Designing a nanobody against a coil containing protein

The target was a coil containing protein from unclassified Caudoviricetes.

Target sequence: MATLFIHAVIETQTKLEALHGLVTAFKMPKELGAAIGEASTRCKQLEDSIRRDSRLEAQLNIDEFKSYAQEALIITVNLGEPTIGNLLDRIFNEMNNDI

Starting nanobody, numbered sequentially along the chain: EVQLQASGGGLVQAGGSLRLSCAASGRTFWINAMAWFRQAPGKEREFVTAIDWDNGRTSYTDSVKGRFTISRDNAKNTVYLEMNSLKPEDTAVYYCATEQRIRAYLATSPEDYDYWGQGTQVTVSS

A model of the two together, with the target as the first chain:
């Protein structure tokens, strides 16, 4: 249902904002923080797209979210940071489990 | 849900070529990867190849490298498998599958794929 999906989008965005803050505070590489931040922005835009019933915009925001999410996961693998990587993996995949 | 329709199988002589197609329909928002698996009678389903839906990176099992090519058409939600230099050992039912989980690298285990097509038979005669 659209209402349940919006709740999952908001929850994901909230968790990504919190993790973005932690990554920044721990002075991890800028590209990791940037990817998390962009993924969070796409969640916010996805919420707006859903509320406007714009399927094309929603798909575009999902595509961009996936691209930044994958970038972040690759960065954590290259850093050898399994703790952050596992947390991001869980957060990034919450929305596709709730549909 | 995602529905997958595989087609293009058939009977071909060794050394021949076939092109398989797999079209996705339904809730395709979360396609992250599409893959081909194959299963010969009495054997386990085995990984053949996969393509990352967004960046186009590919993975191939060793026995098909240089002979098979996976490609995608995102506008049609379709992947293709071009099979060249076919061998009798390639005889199997070929299944396409899709994964919605976002990963750093492509999955090669059947357990990681969420939705499956009904398969298309490929038979390579000697």
């Amino acid at each position: 249902m659209a209402t349940l999906f919006i709740h999952a989008v908001i929850e994901t965005q909230t968790k990504l904002e919190a993790l973005h803050g932690l990554v920044t505070a721990f002075k991890m590489p800028k590209e990791l923080g940037a990817a998390i931040g962009e993924a969070s922005t796409r969640c916010k835009q996805l919420e707006d797209s859903i509320r406007r019933d714009s399927r094309l915009e929603a798909q575009l925001n999902i595509d961009e979210f996936k691209s930044y999410a994958q970038e972040a996961l690759i960065i954590t693998v290259n850093l050898g940071e399994p703790t952050i990587g596992n947390l991001l993996d869980r957060i990034f995949n919450e929305m596709n489990n709730d549909i | 849900e995602v529905q997958l329709q595989a087609s293009g199988g058939g009977l071909v002589q060794a050394g021949g070529s076939l092109r398989l197609s797999c079209a996705a329909s339904g809730r395709t928002f979360w396609i992250n990867a599409m893959a081909w698996f194959r299963q010969a009678p009495g054997k386990e389903r085995e990984f053949v190849t996969a393509i990352d839906w967004d960046n186009g990176r590919t993975s191939y099992t060793d026995s098909v490298k240089g002979r098979f090519t996976i490609s995608r058409d995102n506008a049609k939600n379709t992947v293709y498998l071009e099979m060249n230099s076919l061998k009798p050992e390639d005889t199997a039912v070929y299944y396409c599958a899709t994964e919605q989980r976002i990963r750093a690298y492509l999955a090669t285990s059947p357990e990681d794929y969420d939705y499956w097509g009904q398969g298309t038979q490929v038979t390579v005669s000697s």

All structures and binding outcomes described here were predicted by computation, and none was measured in an experiment.

1. The first round combined F29Y and R103Y in the starting nanobody, which served as the template, meaning the best design so far. In CDR1, F29 lay against target Q59 and I62 and made a backbone hydrogen bond to Q59; in CDR3, R103 made one to target Q70. The variant's predicted affinity for the target decreased sharply, and the template was kept. No reliable bound arrangement emerged, so there were no new contacts to read, and neither substitution could be singled out.

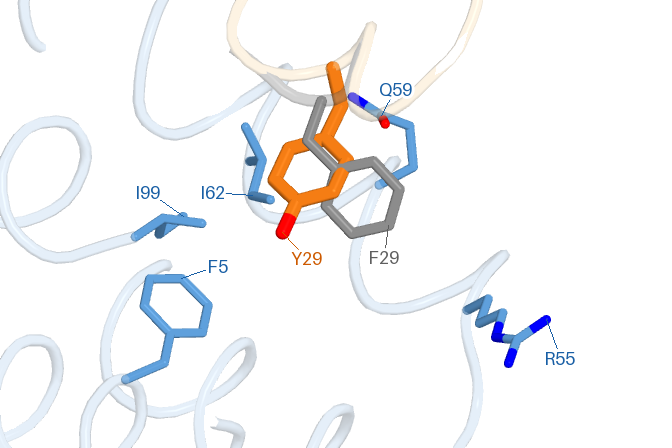
F29Y is overlaid on the template's pose near target F5, Q59 and I62, with the old side chain gray, the new one orange and target residues blue. Here and below, any dashes link polar atoms that lie close in one sampled model; only those that persist from model to model count as bonds in the text.

2. R101K changed a CDR3 arginine that formed a salt bridge with target D89 and rested against target N93. The substitution seemed to hurt predicted binding and was dropped. Lysine kept both interactions, so the contacts alone did not explain the decline. Arginine's broad, flat guanidinium group may have met the carboxylate with better geometry than lysine's amine could.

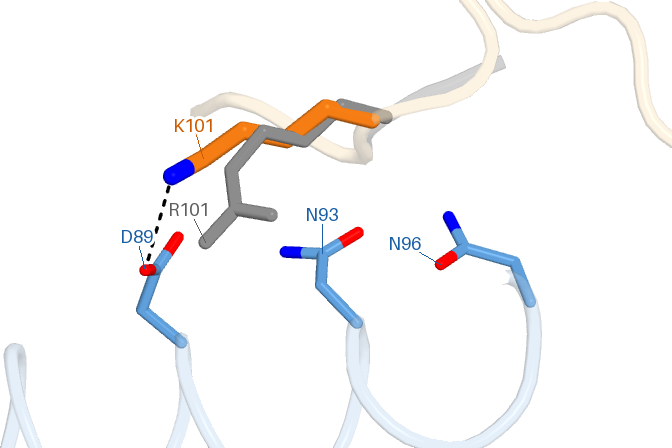
R101K is shown with target D89, N93 and N96.

3. W30D and I102T were made together. Binder W30, in CDR1, nestled among target F5, I62, F65, K66, M95 and N96. Binder I102, in CDR3, touched target F65, K66, A69 and Q70 and made a backbone hydrogen bond to N93. Predicted affinity after these substitutions was greatly reduced, and both were discarded. The nanobody could not be placed with confidence. Smaller, polar side chains probably covered this largely hydrophobic surface poorly, although their separate effects were unknown.

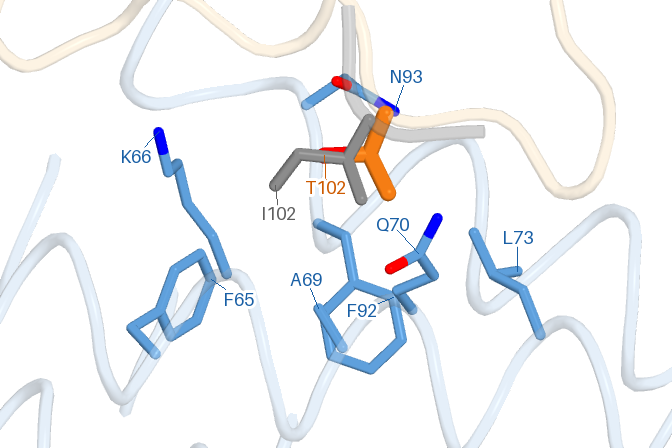
I102T is overlaid on the template's pose among target residues including F65, K66, A69 and Q70.

4. I31E replaced a CDR1 isoleucine whose contact was a backbone hydrogen bond to target K66. The variant showed a large loss of predicted affinity, and the template stood. No dependable complex was obtained. Glutamate has the same backbone groups as isoleucine, so that bond offered no direct explanation. The hydrophobic side chain may instead have supported the shape of the loop.

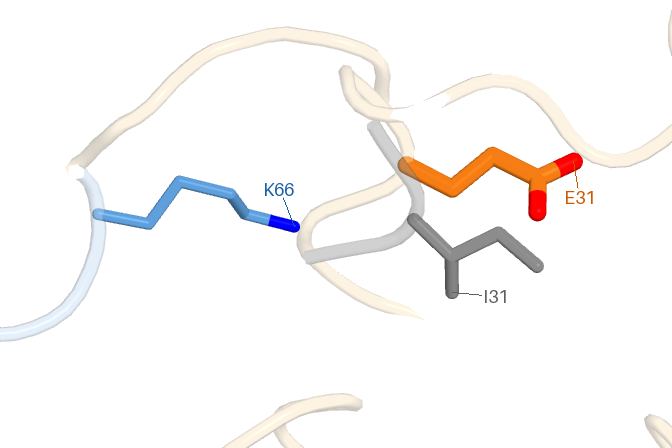
I31E is shown beside target K66.

5. R101P put proline in place of the CDR3 arginine that paired with target D89 and touched N93. The variant's modelled affinity fell steeply, and arginine stayed. The binding mode was left uncertain. Proline could not supply the positive charge, and its ring, which restricts the backbone, may also have distorted the loop next to binder I102.

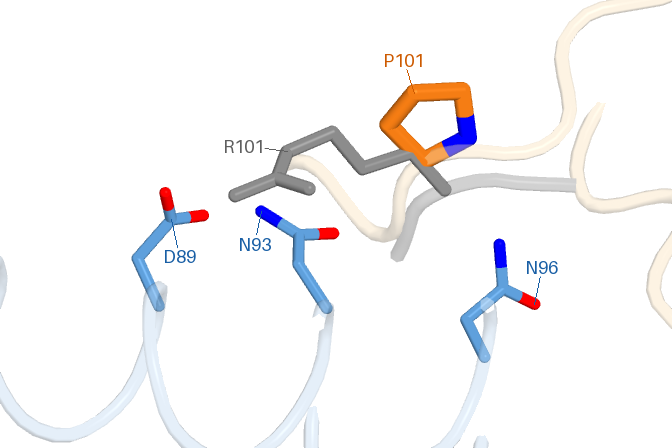
R101P appears with target D89, N93 and N96.

6. R101L exchanged the same arginine, with its contacts to target D89 and N93, for leucine. This appeared to harm predicted binding severely and was not adopted. Again no convincing complex formed. Leucine lacks proline's backbone restriction, so the missing charge was the likelier common cause, consistent with the milder decline seen with lysine.

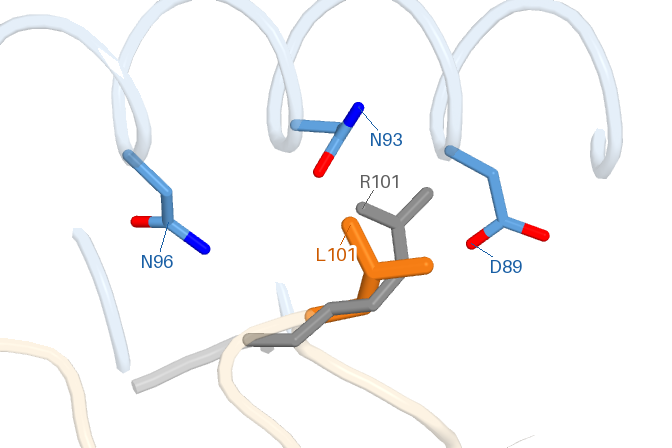
R101L is drawn alongside target D89, N93 and N96.

7. R27P was paired with R101N. Binder R27, in CDR1, leaned on target I99, while binder R101 held the salt bridge to target D89. Computed affinity after the pair was much lower, and the template was unchanged. No trustworthy placement was found. Losing the charge at binder position 101 could have sufficed, judging from the earlier rounds, but the share due to R27P could not be separated.

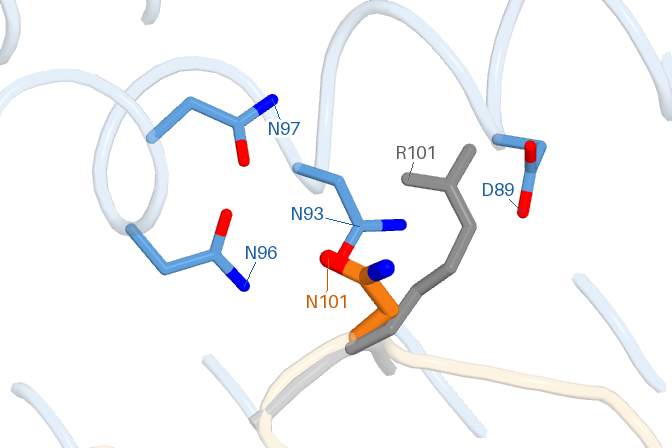
R101N is superimposed on the template's pose near target D89, N93, N96 and N97.

8. F29Q replaced the CDR1 phenylalanine that touched target Q59 and I62 and made a backbone hydrogen bond to Q59. The variant gave a gain in predicted affinity and became the template. Q29 merely rested against target Q59, and binder N32 stopped packing against target K66. However, target D98 gained a backbone hydrogen bond from binder E1 and a hydrogen bond from binder Y115. The benefit may therefore have come from a small resettling of the nanobody, allowed by a more flexible, polar side chain.

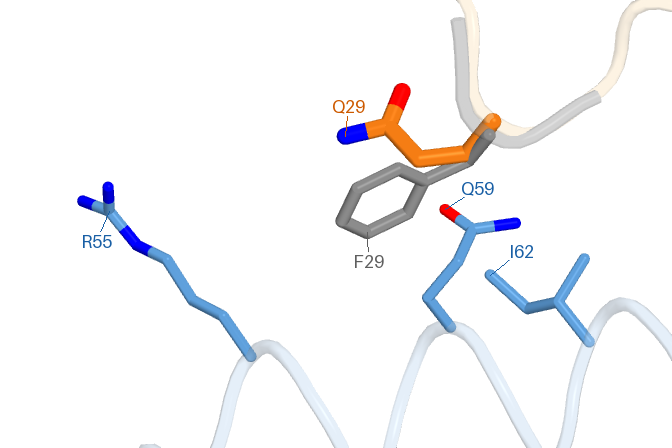
F29Q is shown with target R55, Q59 and I62.

9. I31S and Y105P altered CDR1 and CDR3 respectively. I31 had a backbone hydrogen bond to target K66, and Y105 lay against target V77. The variant's predicted affinity decreased greatly, so the F29Q template remained. No bound structure could be assigned reliably. Serine may have weakened hydrophobic support for CDR1, and proline may have bent CDR3 while removing an aromatic contact; the round did not distinguish these possibilities.

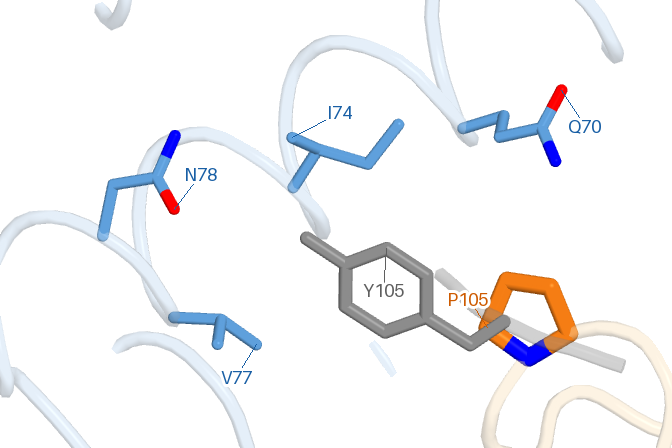
Y105P is laid over the template's pose near target Q70, I74, V77 and N78.

10. Q29S was combined with D54V. Binder Q29 touched target Q59, while D54, in CDR2, formed a salt bridge with target K66 but sat near the like charge of target D63. The pair seemed to help predicted binding, and both entered the template. S29 made a hydrogen bond to target Q59 and a backbone hydrogen bond to K66, and V54 fitted against target K66, S67 and Q70. The bonds from binder E1 and Y115 to target D98 disappeared. New hydrogen bonding, added packing and relief of repulsion could each have outweighed the losses, and neither substitution could take sole credit.

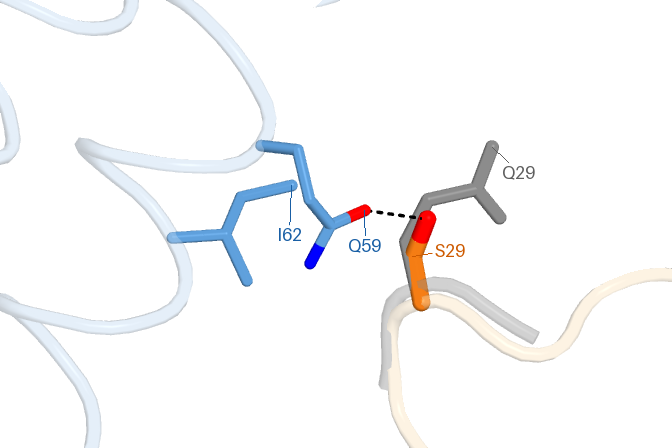
Q29S appears beside target Q59 and I62.

11. V54Y changed the new CDR2 valine, which sat against target K66, S67 and Q70. Predicted affinity after the substitution was strongly reduced, and valine was retained. Tyrosine made a hydrogen bond to target D63 and packed against D63 and K66. Meanwhile, binder S29 lost its bond to target Q59, and binder W30 lost contact with target I62 and F65. The bulky ring probably pushed CDR1 out of position, illustrating how a new local bond can cost more elsewhere than it contributes.

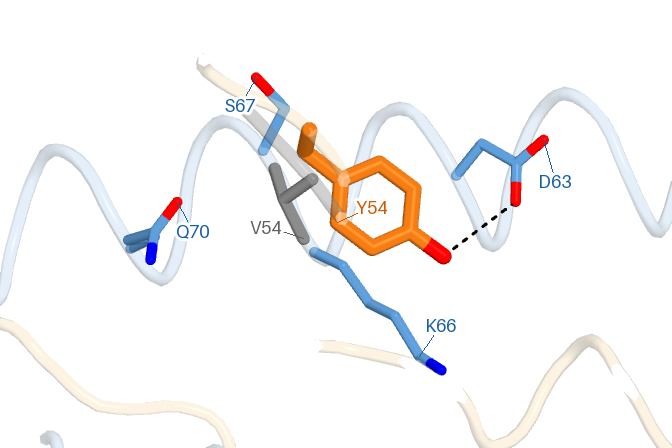
V54Y is shown with target D63, K66, S67 and Q70.

12. D52N replaced a CDR2 aspartate that was hydrogen-bonded to target Q70. The variant came out roughly level in predicted affinity, and the template kept aspartate. N52 only grazed target Q70, binder A104 gained a backbone hydrogen bond to that glutamine, and binder N32 lost its bond to target K66. These changes may have offset one another, and the negative charge appeared dispensable.

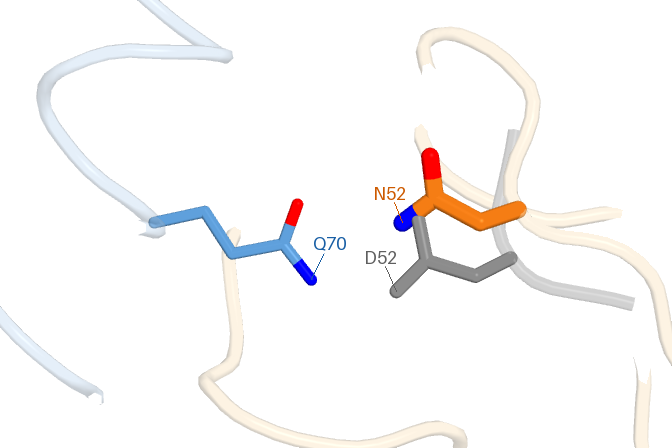
D52N is drawn next to target Q70.

13. S29D and Q100L were introduced together. Binder S29 had hydrogen bonds to target Q59 and K66, and Q100, in CDR3, had a backbone hydrogen bond to target N96. The variant's computed affinity dropped sharply, and neither substitution was kept. Its placement was too uncertain to interpret. A charge at position 29 or a nonpolar group at position 100 might have unsettled the corresponding binder loop, but neither was tested alone.

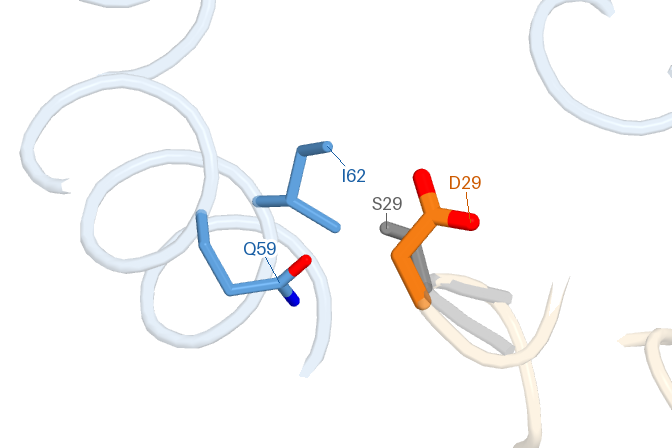
S29D is overlaid on the template's pose beside target Q59 and I62.

14. I31L swapped the CDR1 isoleucine, with its backbone hydrogen bond to target K66, for its isomer. The substitution seemed to matter little for predicted binding, and isoleucine stayed. Leucine preserved the bond. Set beside the glutamate and serine variants, this suggested that the position needed hydrophobic bulk more than a particular branching pattern.

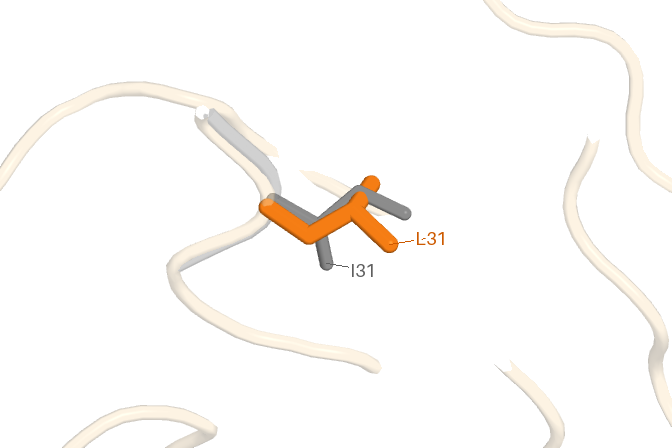
I31L is shown with no target residue close enough to be drawn.

15. R101P was tried again, now on the template carrying S29 and V54, where binder R101 still formed its salt bridge with target D89. Modelled affinity after the substitution was far lower, and it was rejected. As before, no credible complex emerged. The changes in CDR1 and CDR2 evidently could not compensate for the lost charge and possible strain in CDR3.

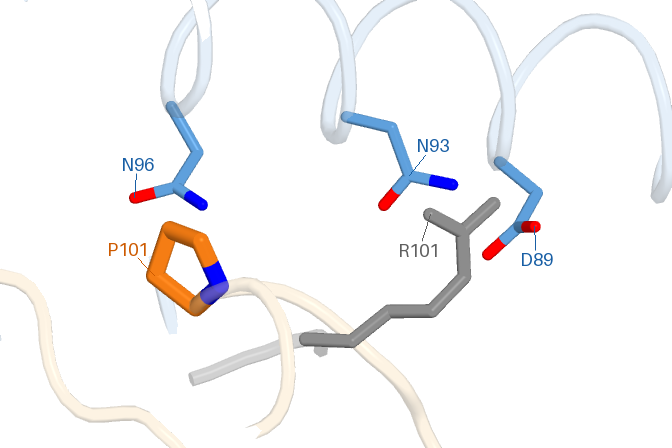
R101P is drawn with target D89, N93 and N96.

16. R27G removed a CDR1 side chain that only brushed target D98 and I99 in this template. The variant suffered a large loss of predicted affinity and was set aside. Glycine made no stable contact with the target, and the nanobody shifted position. Such faint original contacts hardly explained so large an effect. Glycine may have loosened the loop, or arginine may have provided a longer-range attraction to target D98.

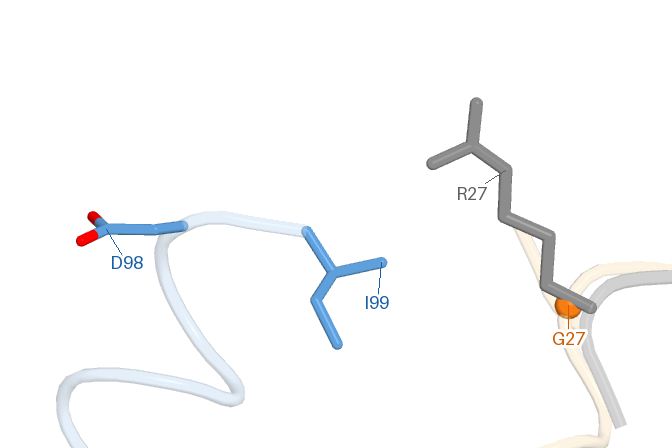
R27G appears near target D98 and I99.

17. N55D placed a negative charge on a CDR2 residue that was hydrogen-bonded to target Q70. The variant's predicted affinity was approximately maintained, and the template kept asparagine. D55 lost the bond and scarcely reached target Q70. As with D52N, an individual CDR2 bond to this glutamine seemed expendable, perhaps because neighbouring binder residues still engaged it.

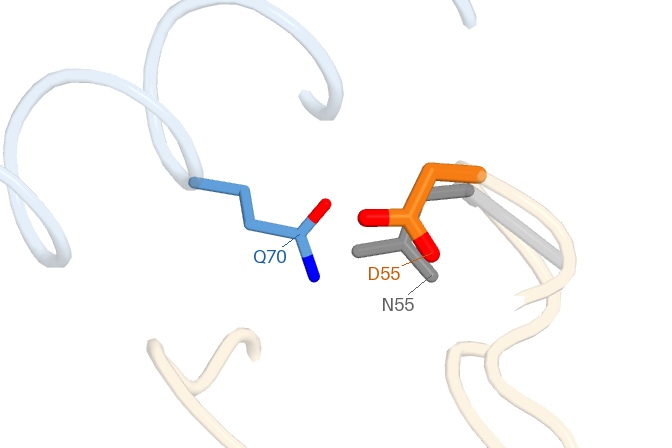
N55D is shown beside target Q70.

18. E99D shortened a CDR3 glutamate that had no persistent contact with the target. The substitution seemed to help predicted binding and was carried into the template. Aspartate had no persistent contact either, so direct interactions did not explain the gain. Holding the same charge closer to the backbone may have favored a loop shape suited to the adjacent contacting residues.

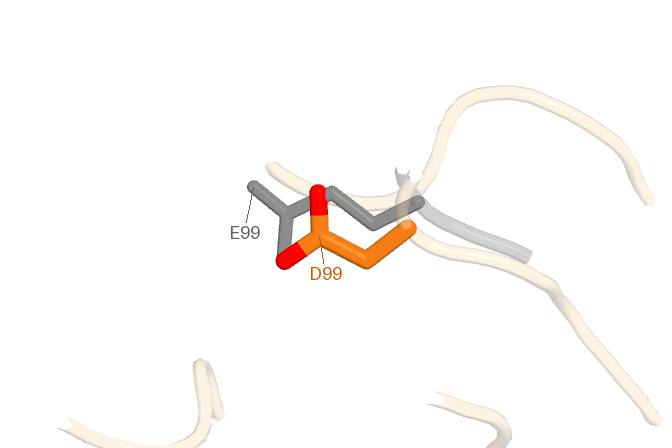
E99D is shown with no target residue near enough to be drawn.

The best design overall carried F29S, reached by way of F29Q, together with D54V and E99D. Its predicted binding was far better than that of the starting nanobody, and its interface was modelled with confidence.

Final sequence: EVQLQASGGGLVQAGGSLRLSCAASGRTSWINAMAWFRQAPGKEREFVTAIDWVNGRTSYTDSVKGRFTISRDNAKNTVYLEMNSLKPEDTAVYYCATDQRIRAYLATSPEDYDYWGQGTQVTVSS

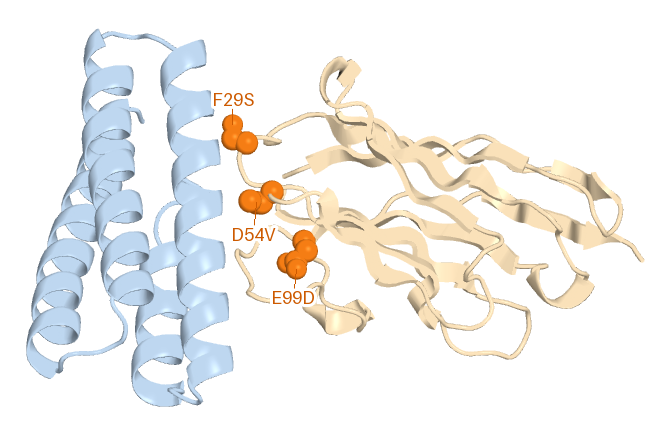
The whole final complex is shown with the target pale blue, the binder pale orange and the side chains that differ from the start as orange spheres.

For this target, the predictions favored a hydrophobic centre on the binder, set against the target's helices. Binder W30 covered target F5, I62, F65, K66, M95 and N96, while binder I102 met target F65, K66, A69, Q70 and F92. Binder A104 and Y105 extended the nonpolar contact over target L73, I74 and V77. The case for keeping these side chains rested on the modelled contacts and on paired substitutions, since none was changed alone.

The clearest charge preference was for arginine at binder position 101, opposite target D89; lysine was poorer, and every neutral replacement tried was far poorer. Arginine was also favored over glycine at binder position 27, where it finally formed a salt bridge with target D98 and a hydrogen bond to the backbone of target N97. Elsewhere on the binder, the predictions favored a neutral polar residue at 29 facing target Q59, isoleucine or leucine at 31, and aspartate over glutamate at 99. Compact, nonpolar valine suited position 54, although its gain came jointly with S29. Binder positions 52 and 55, facing target Q70, each tolerated an exchange between aspartate and asparagine.

The changes to avoid, according to the predictions, were removing the binder's positive charge at 101 and introducing glutamate at 31, glycine at 27 or a bulky tyrosine at 54. Small polar replacements in the hydrophobic centre and prolines in the contacting loops were also disfavored in every variant that carried them.